Antibody variants against a putative endonuclease

The target is a putative endonuclease from the Terrabacteria group: MAEKFYFYVLHCADNTLYAGYTVDLEKRFLAHSNGQGAKYTRIKTRQPLQLIYSESYPTKSLAMQREYQFKQLTRSEKENFLATKNVYFNDNKIKKR

The starting antibody Fv, with VH and VL each numbered sequentially: VH: QVQLVQSGAEVKKPGASVKVSCKAFGYTFTNYVIHWVRQAPGQGLEWVGWIGPRNAKTNYAQKFQGRVTMTRDTSISTAYMELSRLRSDDTAVYYCARQHGTQVAYGIWGQGTMVTVSS VL: DIQMTQSPSSVSASVGDRVTIACRASESVLLNLNWYQQRPGKAPQLLIYAADKLFSGVPSRFSGSGSGTDFTLTINSLQPEDFATYYCQQTYRAPYTFGGGTKLEIK

Predicted structure:
Amino acid sequence: MAEKFYFYVLHCADNTLYAGYTVDLEKRFLAHSNGQGAKYTRIKTRQPLQLIYSESYPTKSLAMQREYQFKQLTRSEKENFLATKNVYFNDNKIKKR
Amino acid sequence: QVQLVQSGAEVKKPGASVKVSCKAFGYTFTNYVIHWVRQAPGQGLEWVGWIGPRNAKTNYAQKFQGRVTMTRDTSISTAYMELSRLRSDDTAVYYCARQHGTQVAYGIWGQGTMVTVSS
Amino acid sequence: DIQMTQSPSSVSASVGDRVTIACRASESVLLNLNWYQQRPGKAPQLLIYAADKLFSGVPSRFSGSGSGTDFTLTINSLQPEDFATYYCQQTYRAPYTFGGGTKLEIK
């Protein structure tokens, strides 16, 4: 039985990025959106969230390594990575007005 | 038929600039990232950078930062790489290559452009 | 920058042989490893991407394996057209560096 483990990226309303791993993207995103996710994403000014990227891995270890290494990137490097994945997102400054 | 066709060979003196073109055929140009890779004579492959054709976002290898500029013209489906302040160790074949969807891997390559820098 | 080391730098083999080429990354690149074939005077051609995925049109005698830092390209039952130079490339983090190449020569 092939299990899938996901690395994923959320765009927060304050224009920050959150990365995580999960076996079920839909359940995890709903948990984050309902305030039952990570402390980082529970902060009111970070809501609402958008799931902007995910990729699957055959093992939990690979998905966790991807998450860890993404977290070590600068914001500019994260945007470059996402651009190679055809992921573009809006300037959050407009939403804060 | 999907292909990338590059401009012809260039001979330059040290200190000059060169601009290589890469025209895309047979696909929607703005949907694919274009990478540039060079190969010095008798040597291996070296990544130079990429340009995202939709918004012209670029990423350059640090050793070329400040000397390379990648641009594109979406109206003619063409990417460009300009390298300035040329020196003899810039002598190489310069390839453009299309990224394979969202995988950083190059399924389609241009034919290469020889750039020779000599005094 | 992530350094990619290929071994051997050259190998001499006969048609029908099985050849294995190694590629080692200086840090983990997960599955982000490609293999290319380059015939003399030609642009490189993609063989394998994402460590083990065979690119469209590439014969099944080519296979890739590995994850993390250690990767292998295997060519089963060499054909005359397989005599070329082979490069690995990591695509985990820019600059997307290539290995130094492995020249496969006919014996």

All structures and effects on binding described here are computed predictions, not laboratory measurements.

Should we expect VL Ser28His to boost binding?

Prediction: No, expect a decline. Ser28, in CDR-L1, only grazes target Gln65 and Gln69. With histidine there, the antibody cannot be placed reliably on the target, perhaps because the ring needs more room than this site offers.

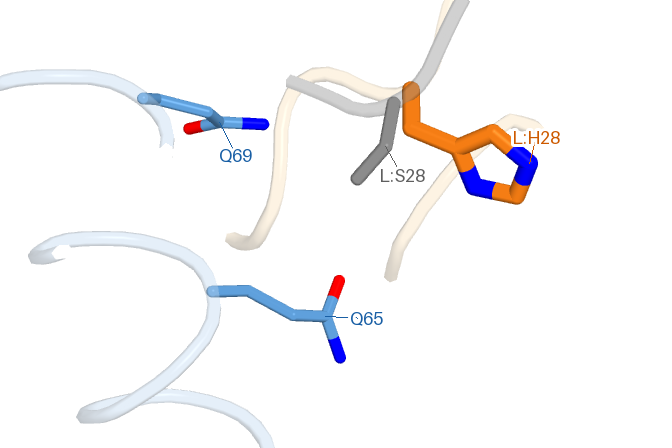
VL Ser28His is shown with the old side chain in gray, the new one in orange, and target Gln65 and Gln69 in blue. Throughout, dashed lines are the polar contacts of just the one model drawn; the text counts only contacts that most of the models share.

Does VL Leu30His make the antibody a weaker binder?

Prediction: Yes, much weaker. Leu30 in CDR-L1 rests against Gln65 and Arg66 on a target helix, and the variant has no well-defined binding position. A flat, polar ring probably fits the carbon stems of those side chains less well than leucine does.

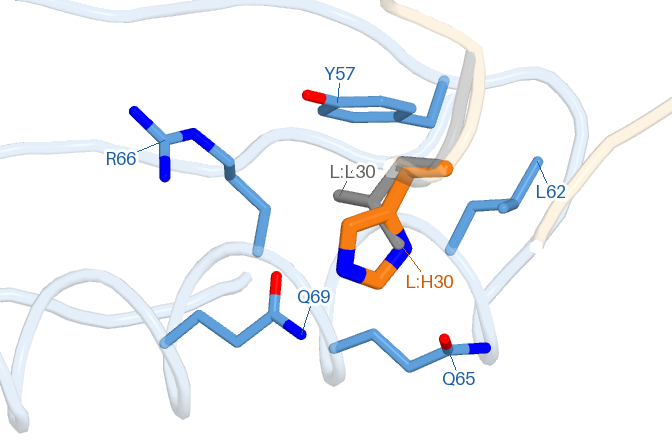
VL Leu30His is overlaid on the earlier pose, near target Leu62, Gln65, Arg66 and Gln69.

What impact does VL Leu30Arg have on binding strength?

Prediction: Binding strength decreases sharply. Leucine's contacts with target Gln65 and Arg66 give way to an uncertain complex. Arginine plausibly spoils the hydrophobic fit while also bringing a positive charge close to target Arg66.

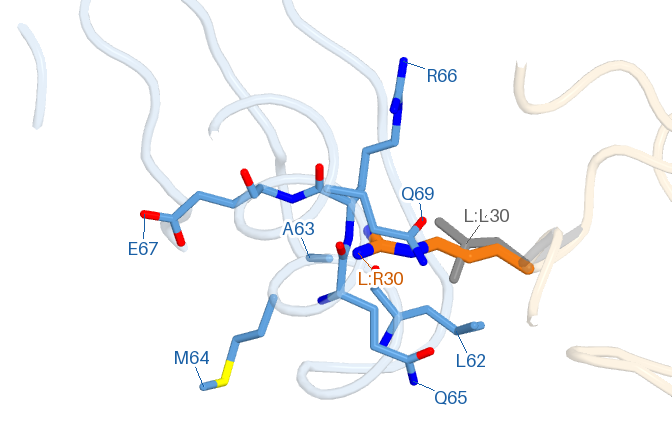
VL Leu30Arg is overlaid on the earlier pose, near target Leu62, Gln65, Arg66 and Gln69.

Is VL Tyr96Glu tolerated without loss of affinity?

Prediction: No, much affinity is lost. Tyr96 in CDR-L3 only brushes target Thr84, yet the glutamate variant finds no dependable placement. So light a contact does not explain so large a loss.

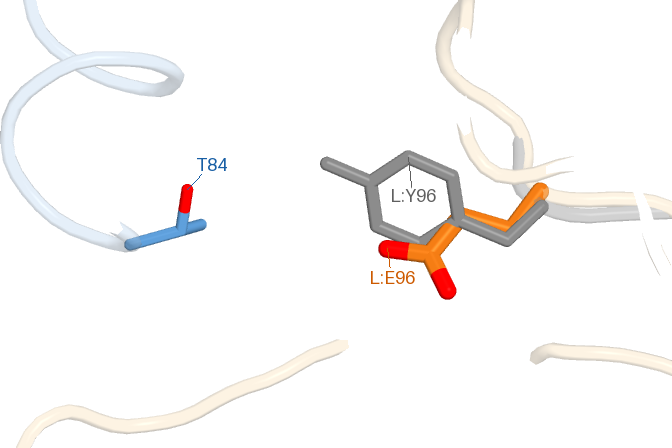
VL Tyr96Glu is superimposed on the earlier pose beside target Thr84.

Is the VL Tyr92Val variant a stronger binder than the starting design?

Prediction: Yes, stronger. Tyr92 in CDR-L3 lies against target Arg66 and Gln69 and hydrogen-bonds to both, whereas valine hardly reaches them. In exchange, VL Ser28 gains a hydrogen bond to target Gln65 and a backbone hydrogen bond to target Gln69, and VH Arg54 settles against target Tyr88. The smaller side chain may let the antibody seat itself better overall. This variant becomes the best design so far.

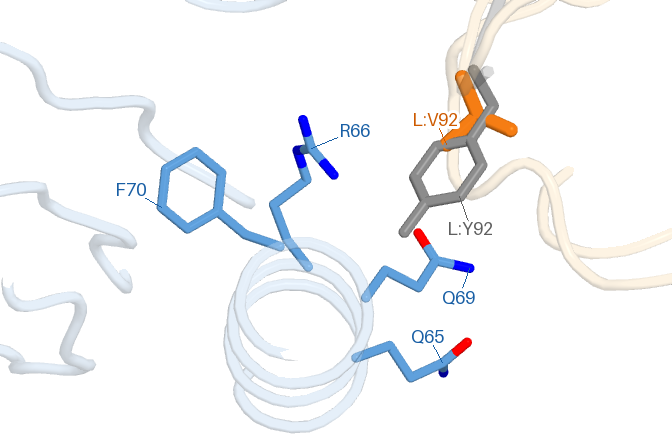
VL Tyr92Val appears with target Gln65, Arg66, Gln69 and Phe70.

What is the expected affinity change for the VH Arg54Ile variant?

Prediction: None to speak of. Both side chains at this CDR-H2 position lean on target Tyr88, suggesting that the contact needs no charge. VH Asn59 gains a hydrogen bond to target Asn80, but without net benefit, so arginine stays.

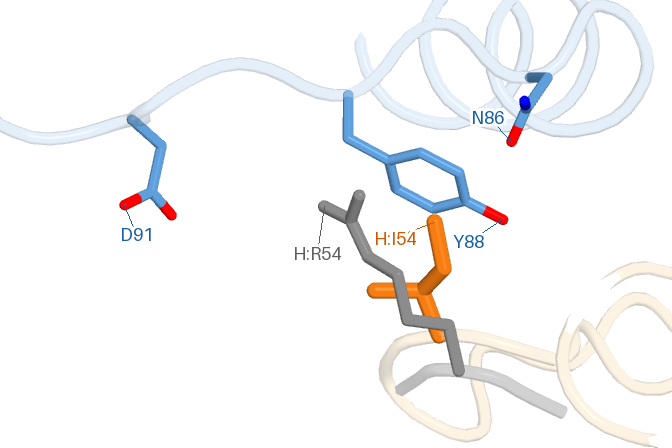
VH Arg54Ile appears with target Asn86, Tyr88 and Asp91.

Should we expect VL Tyr96Val to boost binding?

Prediction: No, expect a steep decline. Tyrosine's faint contact with target Thr84 is replaced by an unsettled binding arrangement. Hydrophobic valine fails as charged glutamate does, so the large ring may have a structural role, perhaps supporting the loops where VL meets VH.

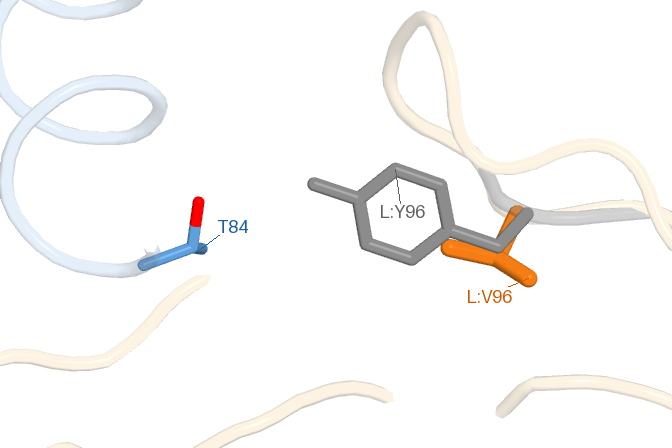
VL Tyr96Val is superimposed on the earlier pose beside target Thr84.

Does VL Leu30Thr make the antibody a weaker binder?

Prediction: Yes, far weaker. In the best design so far, VL Leu30 nestles among target Leu62, Gln65, Arg66 and Gln69. With threonine, no trustworthy complex emerges. Being shorter and partly polar, it probably cannot cover the same stretch of helix.

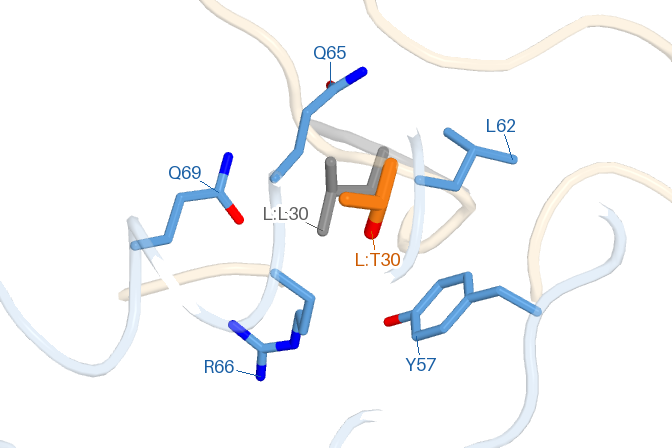
VL Leu30Thr is shown with target Tyr57, Leu62, Gln65, Arg66 and Gln69.

How does VH Gly52Val affect binding strength?

Prediction: Binding strength increases. Gly52 in CDR-H2 has no lasting contact with the target, while valine lightly touches target Ala83 and Tyr88. Packing is lost between VH Arg54 and target Tyr88, and between VH Lys57 and target Glu79, so contacts alone do not explain the gain. Valine may fill a small gap or stiffen the loop. It is carried forward alongside VL Tyr92Val.

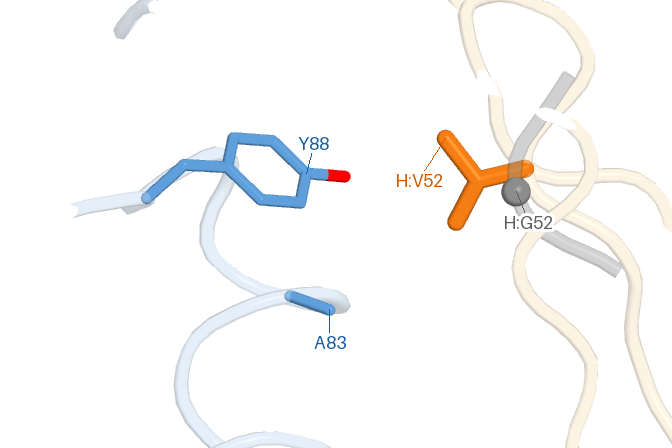
VH Gly52Val is shown with target Ala83 and Tyr88.

Is VL Tyr96Gln tolerated without loss of affinity?

Prediction: No, affinity falls greatly. Tyrosine still only skims target Thr84, and glutamine leaves the antibody's position in doubt. Charged, hydrophobic and neutral polar replacements all fare badly, which suggests that tyrosine's size or aromatic shape matters.

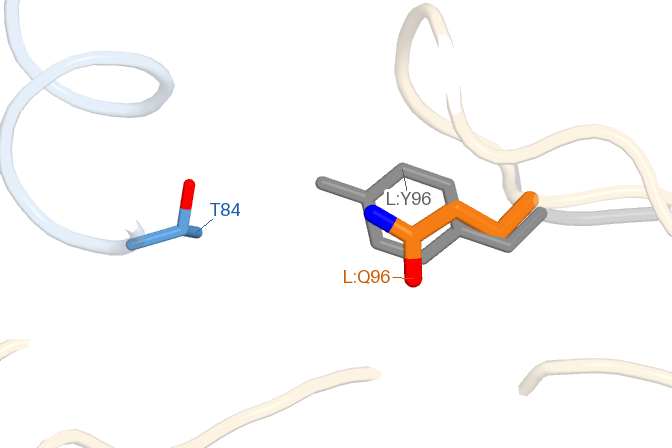
VL Tyr96Gln is drawn beside target Thr84.

Is the VH Gln99Ser variant a stronger binder than the best design so far?

Prediction: No, much weaker. Gln99 in CDR-H3 hydrogen-bonds to the backbone of target Thr84, and serine, apparently too short, makes no persistent contact. Also lost are the backbone hydrogen bond from VH Thr102 to target Lys85, the packing of VH Val104 on target Thr84, and the hydrogen bond from VL Ser28 to target Gln65. New contacts from VH Asn31, Val33 and Trp50, to target Asn86, Thr84 and Ala83 respectively, do not compensate.

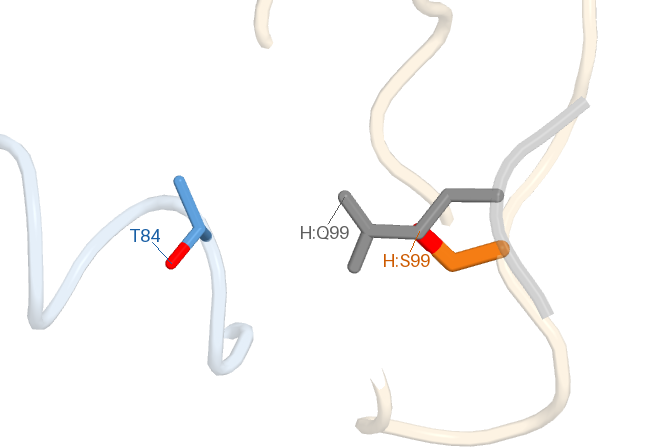
VH Gln99Ser is drawn beside target Thr84.

What is the expected affinity change for the VH Val104Ile variant?

Prediction: A decrease. Valine and isoleucine at this CDR-H3 position both press against target Thr84, so the contacts leave the loss unexplained. The extra carbon may crowd an already snug fit.

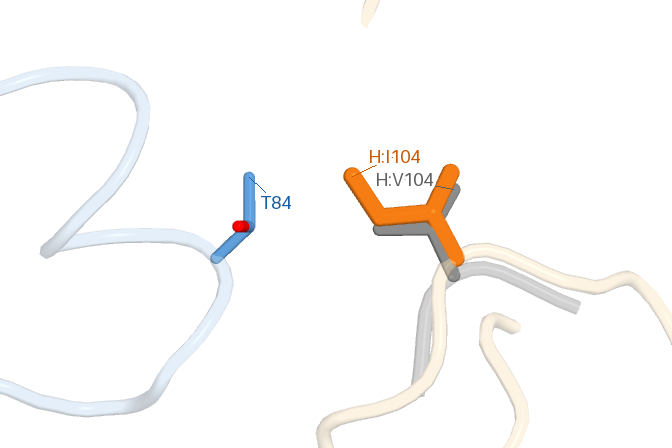
VH Val104Ile appears next to target Thr84.

Should we expect VL Asn32Asp to boost binding?

Prediction: Yes, a boost is likely. Asn32 in CDR-L1 has no stable partner on the target, but aspartate forms a salt bridge with target Arg66. The two side chains are nearly the same shape, so the added negative charge is the probable source of the gain. This substitution joins the best design so far.

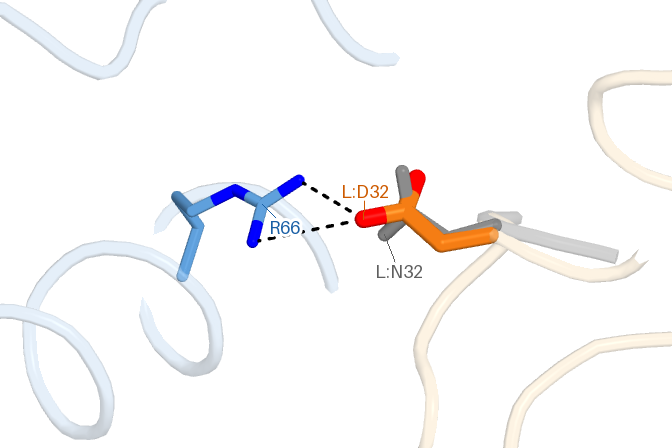
VL Asn32Asp appears next to target Arg66.

Does VH Gln99Leu make the antibody a weaker binder?

Prediction: Yes, far weaker. Leucine just reaches target Thr84 but cannot make glutamine's hydrogen bond to its backbone. VH Thr102 loses its hydrogen bond and packing with target Lys85, and VH Arg54 loses a hydrogen bond to target Asn86, although the backbone of VH Asn31 gains one. Taken with the serine result, this suggests that the position needs both reach and a polar tip.

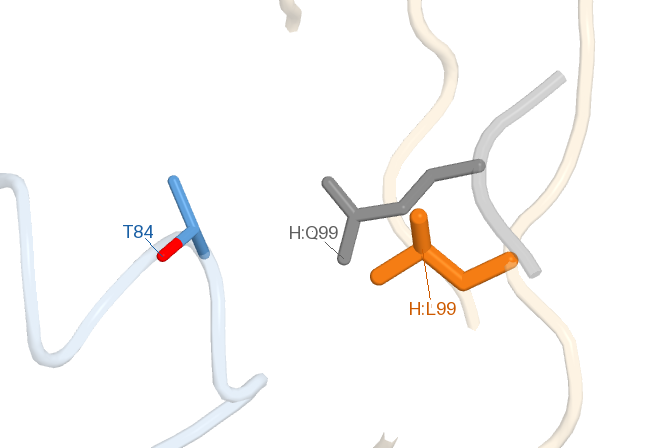
VH Gln99Leu is shown with target Thr84.

What impact does VH Asn31Asp have on binding strength?

Prediction: Binding strength is essentially unaffected. Neither residue at this CDR-H1 position engages the target consistently, and VH Arg54 loses its hydrogen bond to target Asn86 at no evident net cost. A negative charge without a steady partner seems to add little, and asparagine is retained.

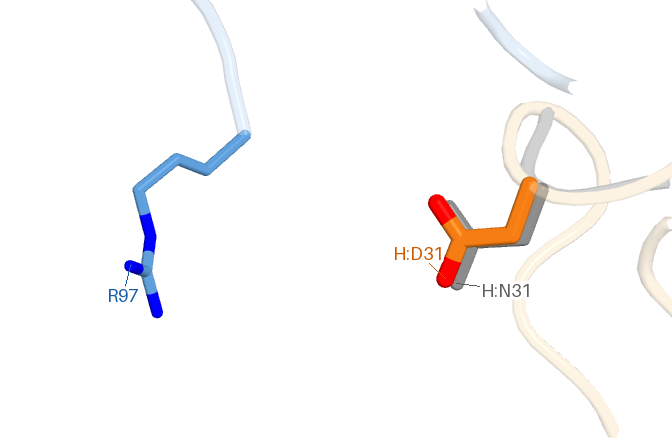
VH Asn31Asp is shown with target Arg97.

Is VL Leu30Asp tolerated without loss of affinity?

Prediction: No, the loss is large. Leucine's fit against target Leu62, Gln65, Arg66 and Gln69 gives way to a poorly defined complex. Although target Arg66 pairs with aspartate at VL position 32, a charge at position 30 apparently cannot replace hydrophobic packing.

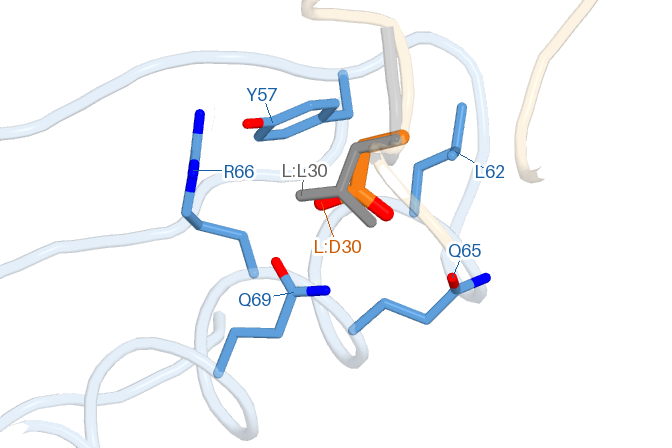
VL Leu30Asp is overlaid on the earlier pose, near target Leu62, Gln65, Arg66 and Gln69.

Is the VH Gln103Tyr variant a stronger binder than the best design so far?

Prediction: No, about equivalent. This CDR-H3 position lies between two residues that touch the target, yet neither glutamine nor tyrosine holds a contact of its own. The ring seems to have nothing to grip, and the substitution is not kept.

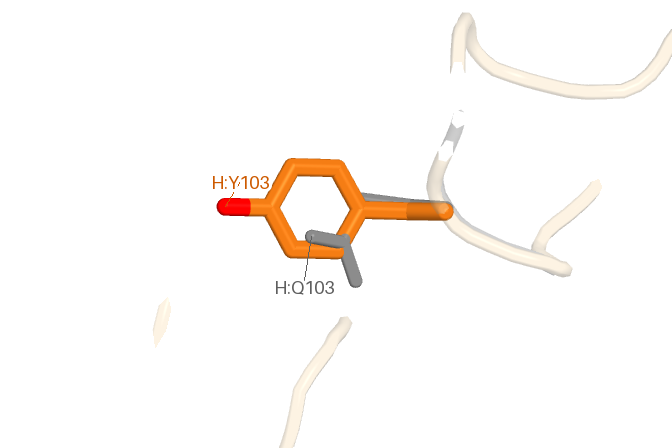
VH Gln103Tyr is shown with no target residue close enough to draw.

The best design overall combines VL Tyr92Val + VH Gly52Val + VL Asn32Asp. It has a confidently modelled interface and is predicted to bind far better than the starting design.

Its sequence is: VH: QVQLVQSGAEVKKPGASVKVSCKAFGYTFTNYVIHWVRQAPGQGLEWVGWIVPRNAKTNYAQKFQGRVTMTRDTSISTAYMELSRLRSDDTAVYYCARQHGTQVAYGIWGQGTMVTVSS VL: DIQMTQSPSSVSASVGDRVTIACRASESVLLDLNWYQQRPGKAPQLLIYAADKLFSGVPSRFSGSGSGTDFTLTINSLQPEDFATYYCQQTVRAPYTFGGGTKLEIK

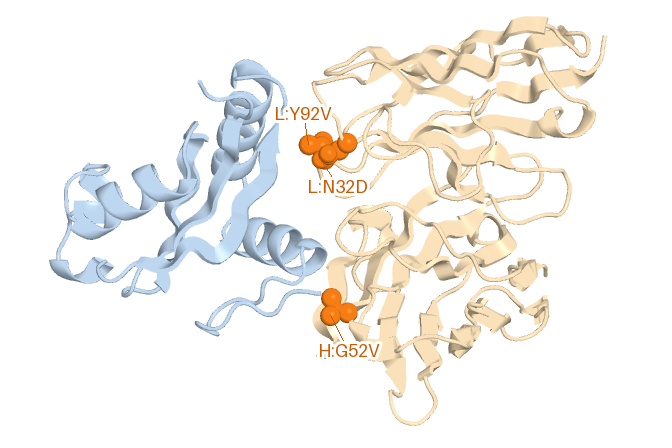
The final complex has the target in pale blue, the antibody in pale orange, and the side chains that differ from the start as orange spheres.

What, then, does this target want from a binder? Along the target helix from Leu62 to Gln69, the predictions favor hydrophobic packing flanked by polar partners. VL Leu30 covers the helix, and VL Leu31 lies against target Tyr57 and Leu62. The small VL Ser28 hydrogen-bonds to target Gln65 and Gln69, while the acidic VL Asp32 pairs with target Arg66. At VL position 92, compact valine is preferred to tyrosine despite making less direct contact.

Around target Asn80 to Asn86, the predictions favor hydrogen bonds and closely sized side chains. VH Gln99 reaches the backbone of target Thr84, VH Val104 sits against the same residue, and VH Thr102 holds target Lys85. VH Trp50, Lys57 and Asn59 gather around target Asn80, although no variant tests them, and valine is preferred to glycine at VH position 52.

The predictions argue against polar or charged replacements for VL Leu30, histidine at VL position 28, a shorter or nonpolar residue in place of VH Gln99, and extra bulk at VH position 104. The substitutions tried at VH positions 31, 54 and 103 make little difference, but VL Tyr96 is best kept, however lightly it touches the target.